# A nanobody against RusA, side chain by side chain

Let's begin with the surface our nanobody covers on RusA, a bacterial endodeoxyribonuclease. A helix presents exposed leucines among polar side chains, and beside it a strand and a loop offer acidic groups. All the structures and effects we discuss are computed, and none rests on a binding measurement.

The target reads: MRNFIFEIDPVAKPRMVRSDKWKKRHVTDHYWAFKDLFRLQANKYGLKTLPDSIEYLIFVIPMPESWSQKKKVAYEGKPHKQRPDLDNFTKSFFDCLCEEDDSYIWQIRNLSKMWGYTGKILIGTND

The starting nanobody reads: QVQLVESGGGLVQPGRSLRLSCAASGYNISDTVMAWYRQAPGKQRELVASITRSGSPTYADSVKGRFTISRDNGKNTVYLQMNSLKPEDTAVYYCNVPKKGYWGQGTQVTVSS

Here is the predicted structure of the unmutated complex.
């Protein structure tokens, strides 16, 4: 089991809708910078290709600064049950490591998103 | 008003060293990833180094072992120590806050005999 901790805020793959086309540059720049950072850290860890089975892929979403400390204590480690959707975080992850072909990946055992004090992406692999 | 101001660029011979600084104002860098990018003429901007909130650095393969990124949160400043410079390192170097899309004006580094 190889375990990887990426100390970066998860960014979900943006949806291109007609109303957002003129604002696309800022959203695209943020997503592009996220992919740059993720890929650089993945290269540092030697995680260049994914195995066909992933033991866990966990997105730790930073709690909003506007939340009270009482709310933050209550929600740390709890399921993140709001937008962005889990599948859009998963798509951003695959865009980073499997941009051309991810059809060989048949299993992700623990795919989840949760609240945390700082943003992280946690990955476990059996290779 | 957020400002990132790079300094320390110049013209140097191959094999020499330069230290770049990026001083931030109007934004506290201690809570975010910081990055250095570079852009050579006619090329796309490329990520050269990043440093996490906890101080863990990561480098592009082309600069590993030669460049060192560091941060001094007390001075709200990020650094890039560039050793063993090569002509291929010639570019404008930019400091960046990736989460916010803040960029500095850039500092020119030219490595030429």
């Amino acid at each position: 089991m190889r375990n990887f901790i990426f100390e970066i805020d998860p960014v979900a793959k943006p949806r291109m809708v007609r109303s957002d086309k003129w604002k696309k540059r800022h959203v695209t720049d943020h997503y592009w910078a996220f992919k740059d950072l993720f890929r650089l850290q993945a290269n540092k860890y030697g995680l260049k290709t994914l195995p066909d089975s992933i033991e866990y892929l966990i997105f730790v979403i930073p709690m909003p600064e506007s939340w009270s400390q009482k709310k933050k204590v209550a929600y740390e480690g709890k399921p993140h049950k709001q937008r962005p959707d889990l599948d859009n975080f998963t798509k951003s992850f695959f865009d980073c490591l499997c941009e051309e072909d991810d059809s060989y990946i048949w299993q992700i055992r623990n795919l989840s998103k949760m609240w945390g004090y700082t943003g992280k992406i946690l990955i476990g692999t059996n290779d | 008003q957020v400002q990132l101001v790079e300094s320390g660029g110049g013209l140097v011979q191959p094999g020499r060293s330069l230290r770049l600084s990026c001083a931030a104002s109007g934004y506290n860098i201690s809570d975010t990833v910081m990055a250095w990018y570079r852009q050579a003429p006619g090329k796309q901007r490329e990520l050269v180094a990043s440093i996490t909130r906890s101080g863990s650095p990561t480098y592009a393969d082309s600069v590993k072992g030669r460049f060192t990124i560091s941060r001094d949160n007390g001075k709200n400043t990020v650094y890039l120590q560039m050793n063993s410079l090569k002509p291929e390192d010639t570019a404008v170097y930019y400091c960046n806050v990736p989460k916010k899309g803040y960029w500095g004006q850039g500092t020119q580094v030219t490595v030429s005999s």

Numbering runs sequentially along each chain, with no antibody scheme. Mutations are always in the binder, and each variant is built on and compared with the current lead, initially this starting design.

## CDR3 and the target's helix

We start with P98L and K99S. The binder's Pro98 rests against the target's Leu37, and Lys99 forms a salt bridge with the target's Asp9. Predicted affinity is far lower, and no reliable complex emerges. Serine cannot replace the charge, and leucine frees a backbone that proline restrains, so either could be responsible.

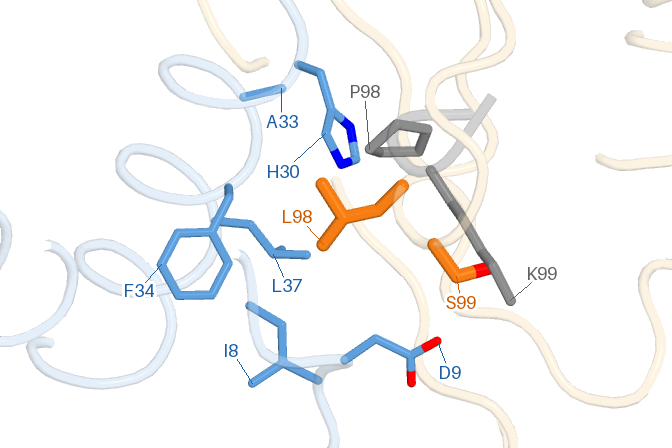
P98L and K99S near the target's Asp9 and Leu37, with old side chains in gray, new ones in orange and target residues in blue. Each close-up shows one of several predicted models, with close polar atoms joined by dashes; only those that persist from model to model count as bonds in the text.

## CDR2 along the helix and strand

T58H replaces a threonine lying against the target's Leu40, Gln41 and Lys44. The variant ranks worse. Histidine touches the same residues, so its larger ring may simply fit less comfortably.

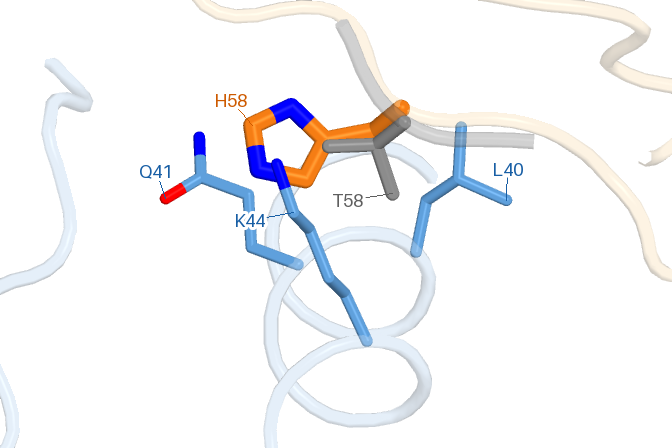
T58H beside the target's Leu40, Gln41 and Lys44.

Next come T52H and S54Y, where both original hydroxyls hydrogen-bond to the target's Glu7. Predicted binding is sharply reduced, and the nanobody's placement becomes uncertain. Rings probably cannot reproduce the close approach of short side chains to this carboxylate.

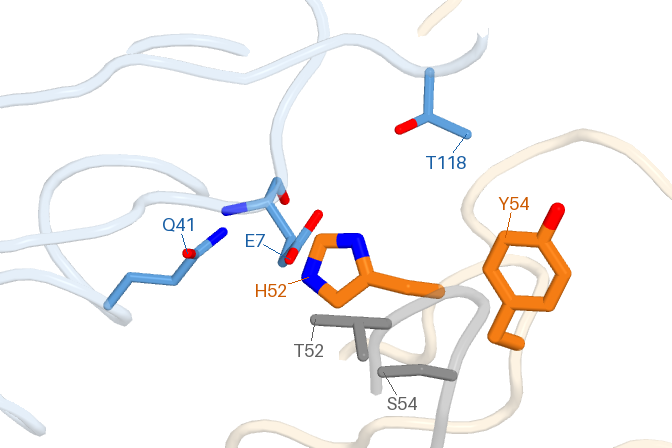
T52H and S54Y with the target's Glu7, Gln41 and Thr118.

Now consider P57F with Y59W. The backbone of Pro57 hydrogen-bonds to the target's Lys44, while Tyr59 only grazes its Leu40. The pair is predicted to diminish binding greatly. With no dependable structure to inspect, we can only suspect added bulk or lost rigidity.

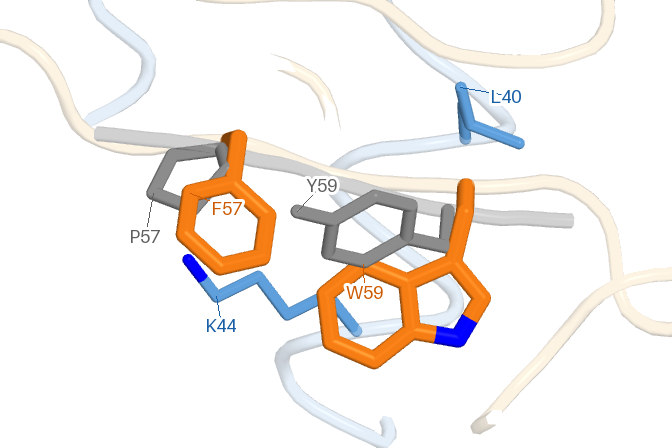
P57F and Y59W near the target's Leu40 and Lys44.

S54T, Y59E and P98A alter, respectively, a hydrogen bond partner of the target's Glu7, a light contact with its Leu40 and a ring against its Leu37. This variant ranks far worse, again without a trustworthy arrangement. We cannot apportion the damage among the mutations.

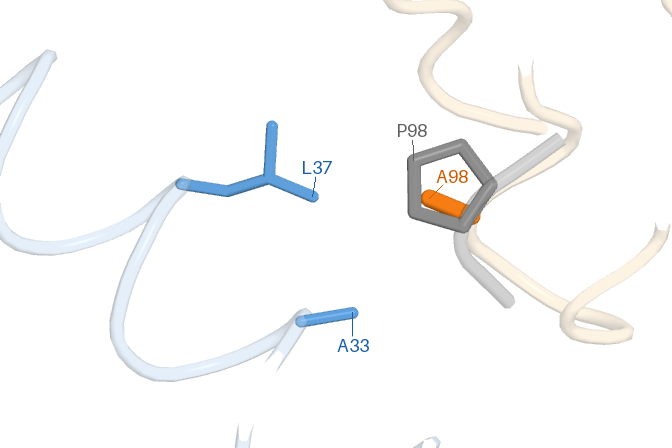
P98A beside the target's Ala33 and Leu37.

P57W changes only the proline whose backbone meets the target's Lys44. Predicted affinity is much lower, and the binder finds no convincing position. Proline may help shape this stretch of CDR2 in a way a large aromatic does not.

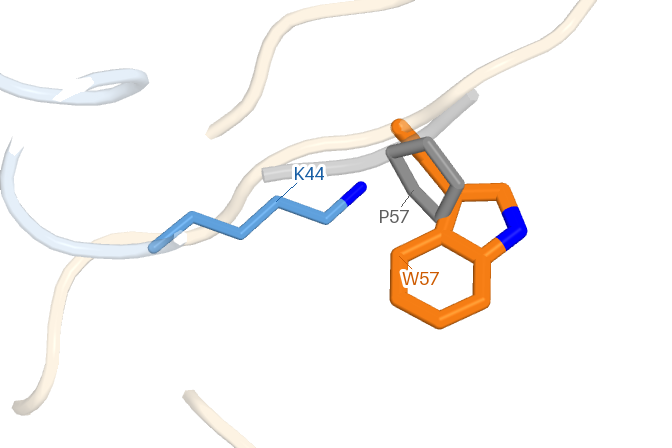
P57W next to the target's Lys44.

R53A removes an arginine that forms a salt bridge with the target's Asp9, leans on Thr118 and hydrogen-bonds to the Gly119 backbone. Predicted binding is improved, and this becomes the current lead. Alanine makes no lasting contact, so contacts don't explain the gain. Perhaps immobilizing and desolvating the arginine costs more than its interactions return.

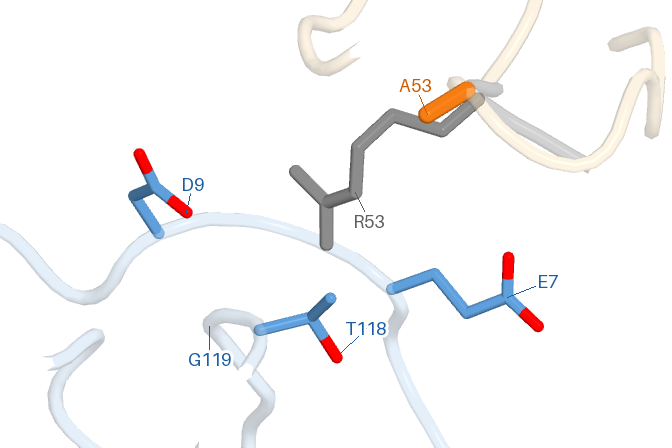
R53A with the target's Glu7, Asp9, Thr118 and Gly119.

With Ala53 in place, we try S50D and T52S. Ser50 brushes the target's Leu37 and Leu40, while Thr52 both hydrogen-bonds to and rests against its Glu7. The variant ranks far worse and yields no credible complex. A charge beside leucines is plausibly costly, though losing threonine's methyl group may also matter.

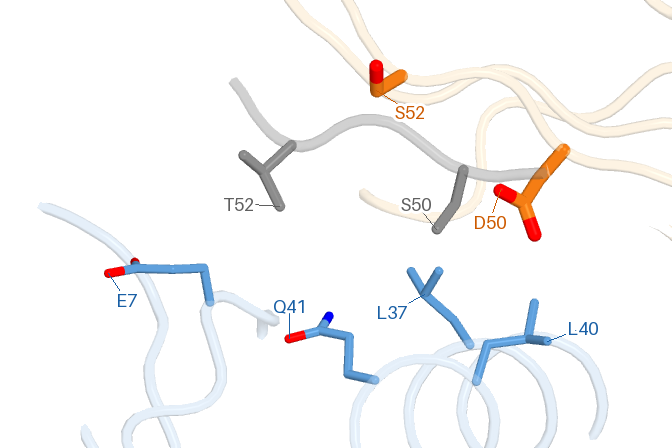
S50D and T52S near the target's Glu7, Leu37 and Leu40.

S50V puts a hydrophobic side chain at that same lightly touching serine. Predicted affinity is lower. Valine does sit more fully against both leucines, but the binder's framework Tyr37 loses its packing against the target's Asp36. Filling this space may disturb neighboring contacts.

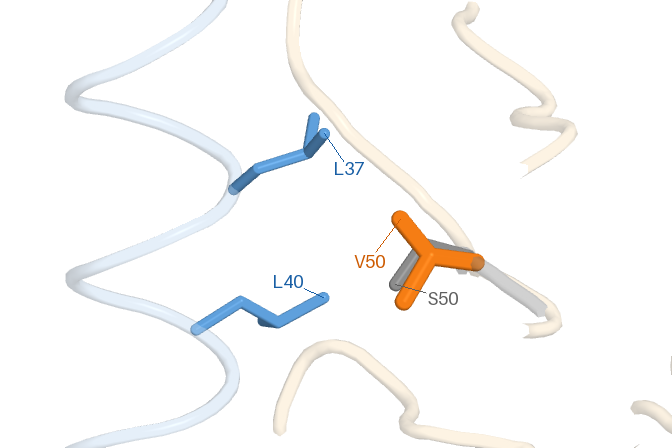
S50V facing the target's Leu37 and Leu40.

## The edge of CDR3

G101V adds a side chain where glycine just skims the target's Thr28. Predicted binding is essentially unchanged, and we keep the current lead. Valine reaches the target's Asp29, but a hydrocarbon probably gains little from an acidic neighbor.

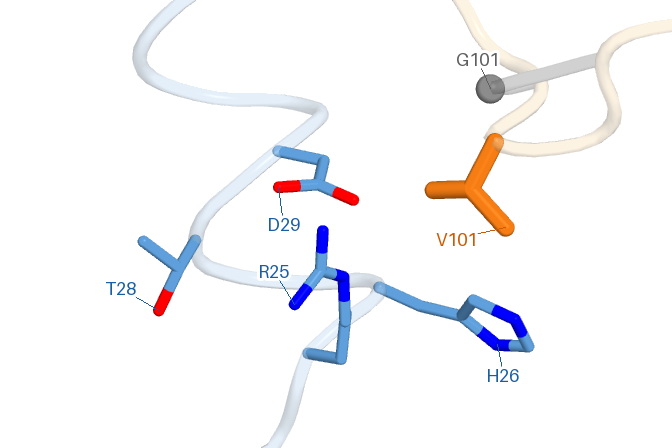
G101V near the target's Thr28 and Asp29.

## CDR2 around the target's Lys44

S56N and T58A come together. Ser56 hydrogen-bonds to the target's Lys44, and in the current lead Thr58 contacts its Leu40 and Lys44. The combination is predicted to boost binding, and we carry both forward. Asn56 hydrogen-bonds to Glu7 as well as Lys44, which suits an amide that both donates and accepts. Ala58 nestles against Leu40, Gln41 and Lys44. Either the longer polar reach or the smaller side chain could account for the gain.

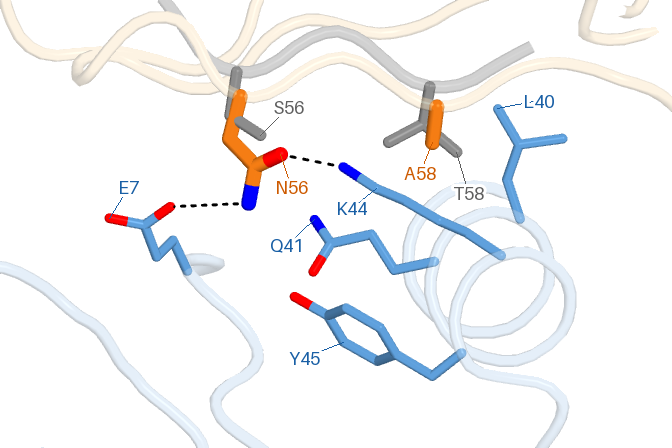
S56N and T58A with the target's Glu7, Leu40, Gln41 and Lys44.

## CDR1 and its neighboring loops

Take T32N, V33L and K99R. Thr32 has no persistent partner, Val33 lies against the target's Ile8 and Leu37, and Lys99 pairs with its Asp9. Predicted affinity is higher, so all three join the current lead.

Leu33 keeps the Leu37 contact, and Asn32 grazes the target's Glu65. Arg99 forms salt bridges with both Asp9 and Glu65 and rests against Pro62. The binder's Tyr27 and Lys100 also engage Glu65, although its Tyr37 loses a hydrogen bond to Asp36. Arginine's broad charged group plausibly helps span these acids, but no mutation here is tested alone.

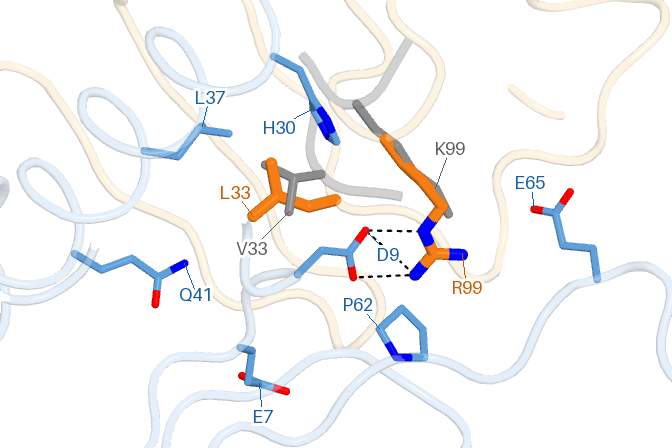
K99R and V33L with the target's Asp9, Leu37, Pro62 and Glu65.

Y27E and P57F replace the tyrosine that hydrogen-bonds to and lies against the target's Glu65, and the proline whose backbone meets its Lys44. Predicted binding is reduced. Glu27 makes no stable contact, possibly because Glu65 repels it, and the binder's Arg99 leaves Pro62. Phe57 preserves the backbone bond while Ala58 picks up contact with Lys44, so an aromatic at 57 need not break that bond.

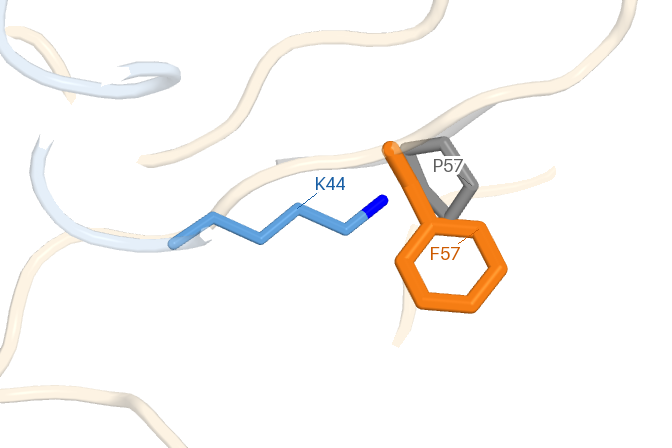
P57F beside the target's Lys44.

## Contacts with the target's Glu7 and leucines

In S54V with Y59W, the serine being replaced hydrogen-bonds to the target's Glu7, and the tyrosine brushes its Leu40. This variant ranks worse. Valine, lacking a hydroxyl, only skims Glu7, and tryptophan gets no more from Leu40. Farther away, the binder's Tyr27 and Arg99 lose their packing against Glu65 and Pro62. The missing hydrogen bond is a plausible cause, though tryptophan may contribute.

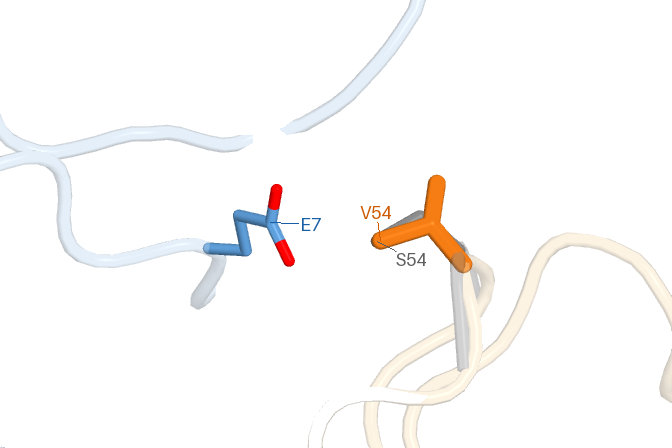
S54V next to the target's Glu7.

L33P and S50T change a leucine resting against the target's Leu37 and a serine lightly touching its Leu37 and Leu40. Predicted affinity falls steeply. Thr50 meets both leucines, the binder's Tyr37 regains its bond to Asp36, and Arg99 lies closer against Asp9. However, Pro33 has no lasting contact, and Tyr27 and Lys100 both release Glu65. Proline may distort CDR1, or a branched residue at 50 may shift the binder.

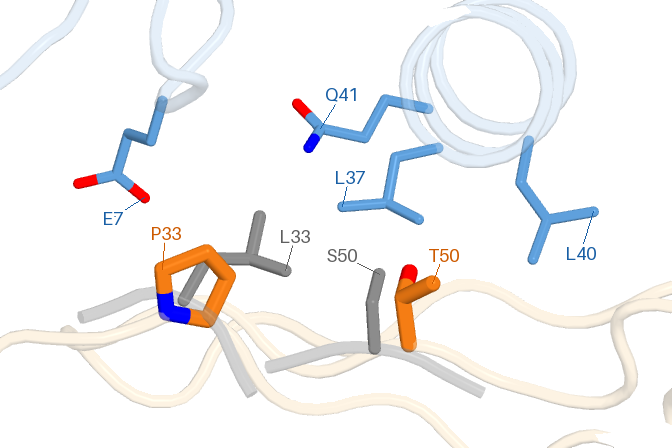
L33P and S50T with the target's Leu37 and Leu40.

L33N and P98A both replace side chains lying against the target's Leu37. They are predicted to diminish binding substantially. Asn33 hydrogen-bonds to the target's Glu7 backbone, while Ala98 merely grazes His30 and Leu37. The binder's Tyr27 and Arg99 again lose packing. The new polar bond probably cannot repay the lost hydrophobic cover.

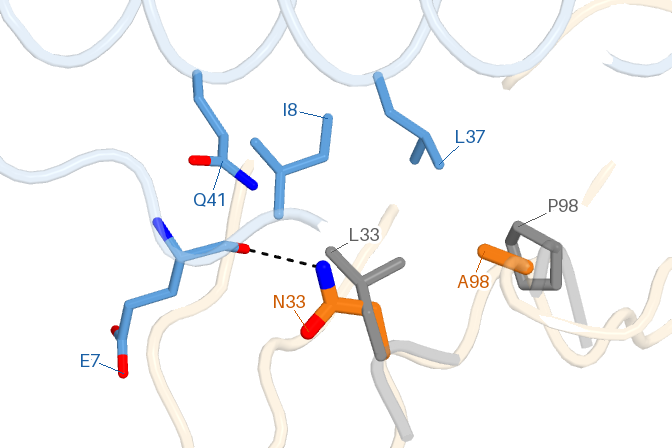
L33N and P98A near the target's Glu7 and Leu37.

## What this surface wants

The best design overall carries T32N, V33L, R53A, S56N, T58A and K99R. It ranks far better than the start, and its interface is predicted with confidence.

Its sequence is: QVQLVESGGGLVQPGRSLRLSCAASGYNISDNLMAWYRQAPGKQRELVASITASGNPAYADSVKGRFTISRDNGKNTVYLQMNSLKPEDTAVYYCNVPRKGYWGQGTQVTVSS

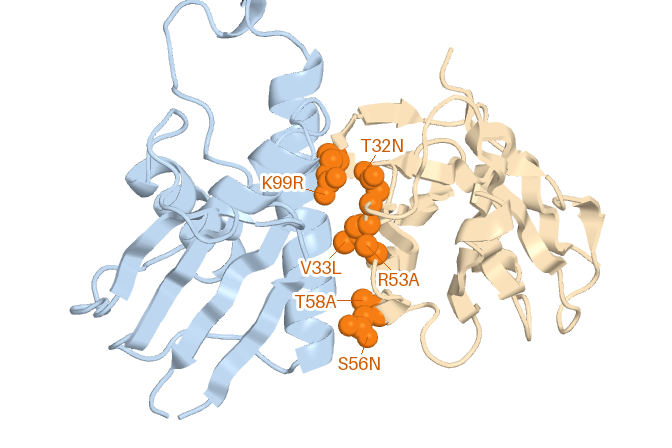
The final complex, with the target in pale blue, the binder in pale orange and side chains that differ from the start as orange spheres.

The predictions favor nonpolar cover for the target's helix. The binder's Leu33, Pro98 and framework Leu47 meet Leu37, while Leu47 and a small Ala58 meet Leu40. At the polar margin, the Pro57 backbone bonds to the target's Lys44, and Asp61 to its Asn43.

For the target's acids, they favor compact hydrogen bond donors at binder positions 52, 54 and 56 around Glu7, and an arginine at 99 spanning Asp9 and Glu65. The binder's Tyr27 and Lys100 add to the hold on Glu65.

They disfavor large rings along CDR2, replacing serine at 50, an acid at 27 and giving up the nonpolar side chains over Leu37, though much of this evidence comes from combined mutations. And contacts alone can mislead: at position 53, the predictions prefer an alanine with no steady partner to a well-connected arginine.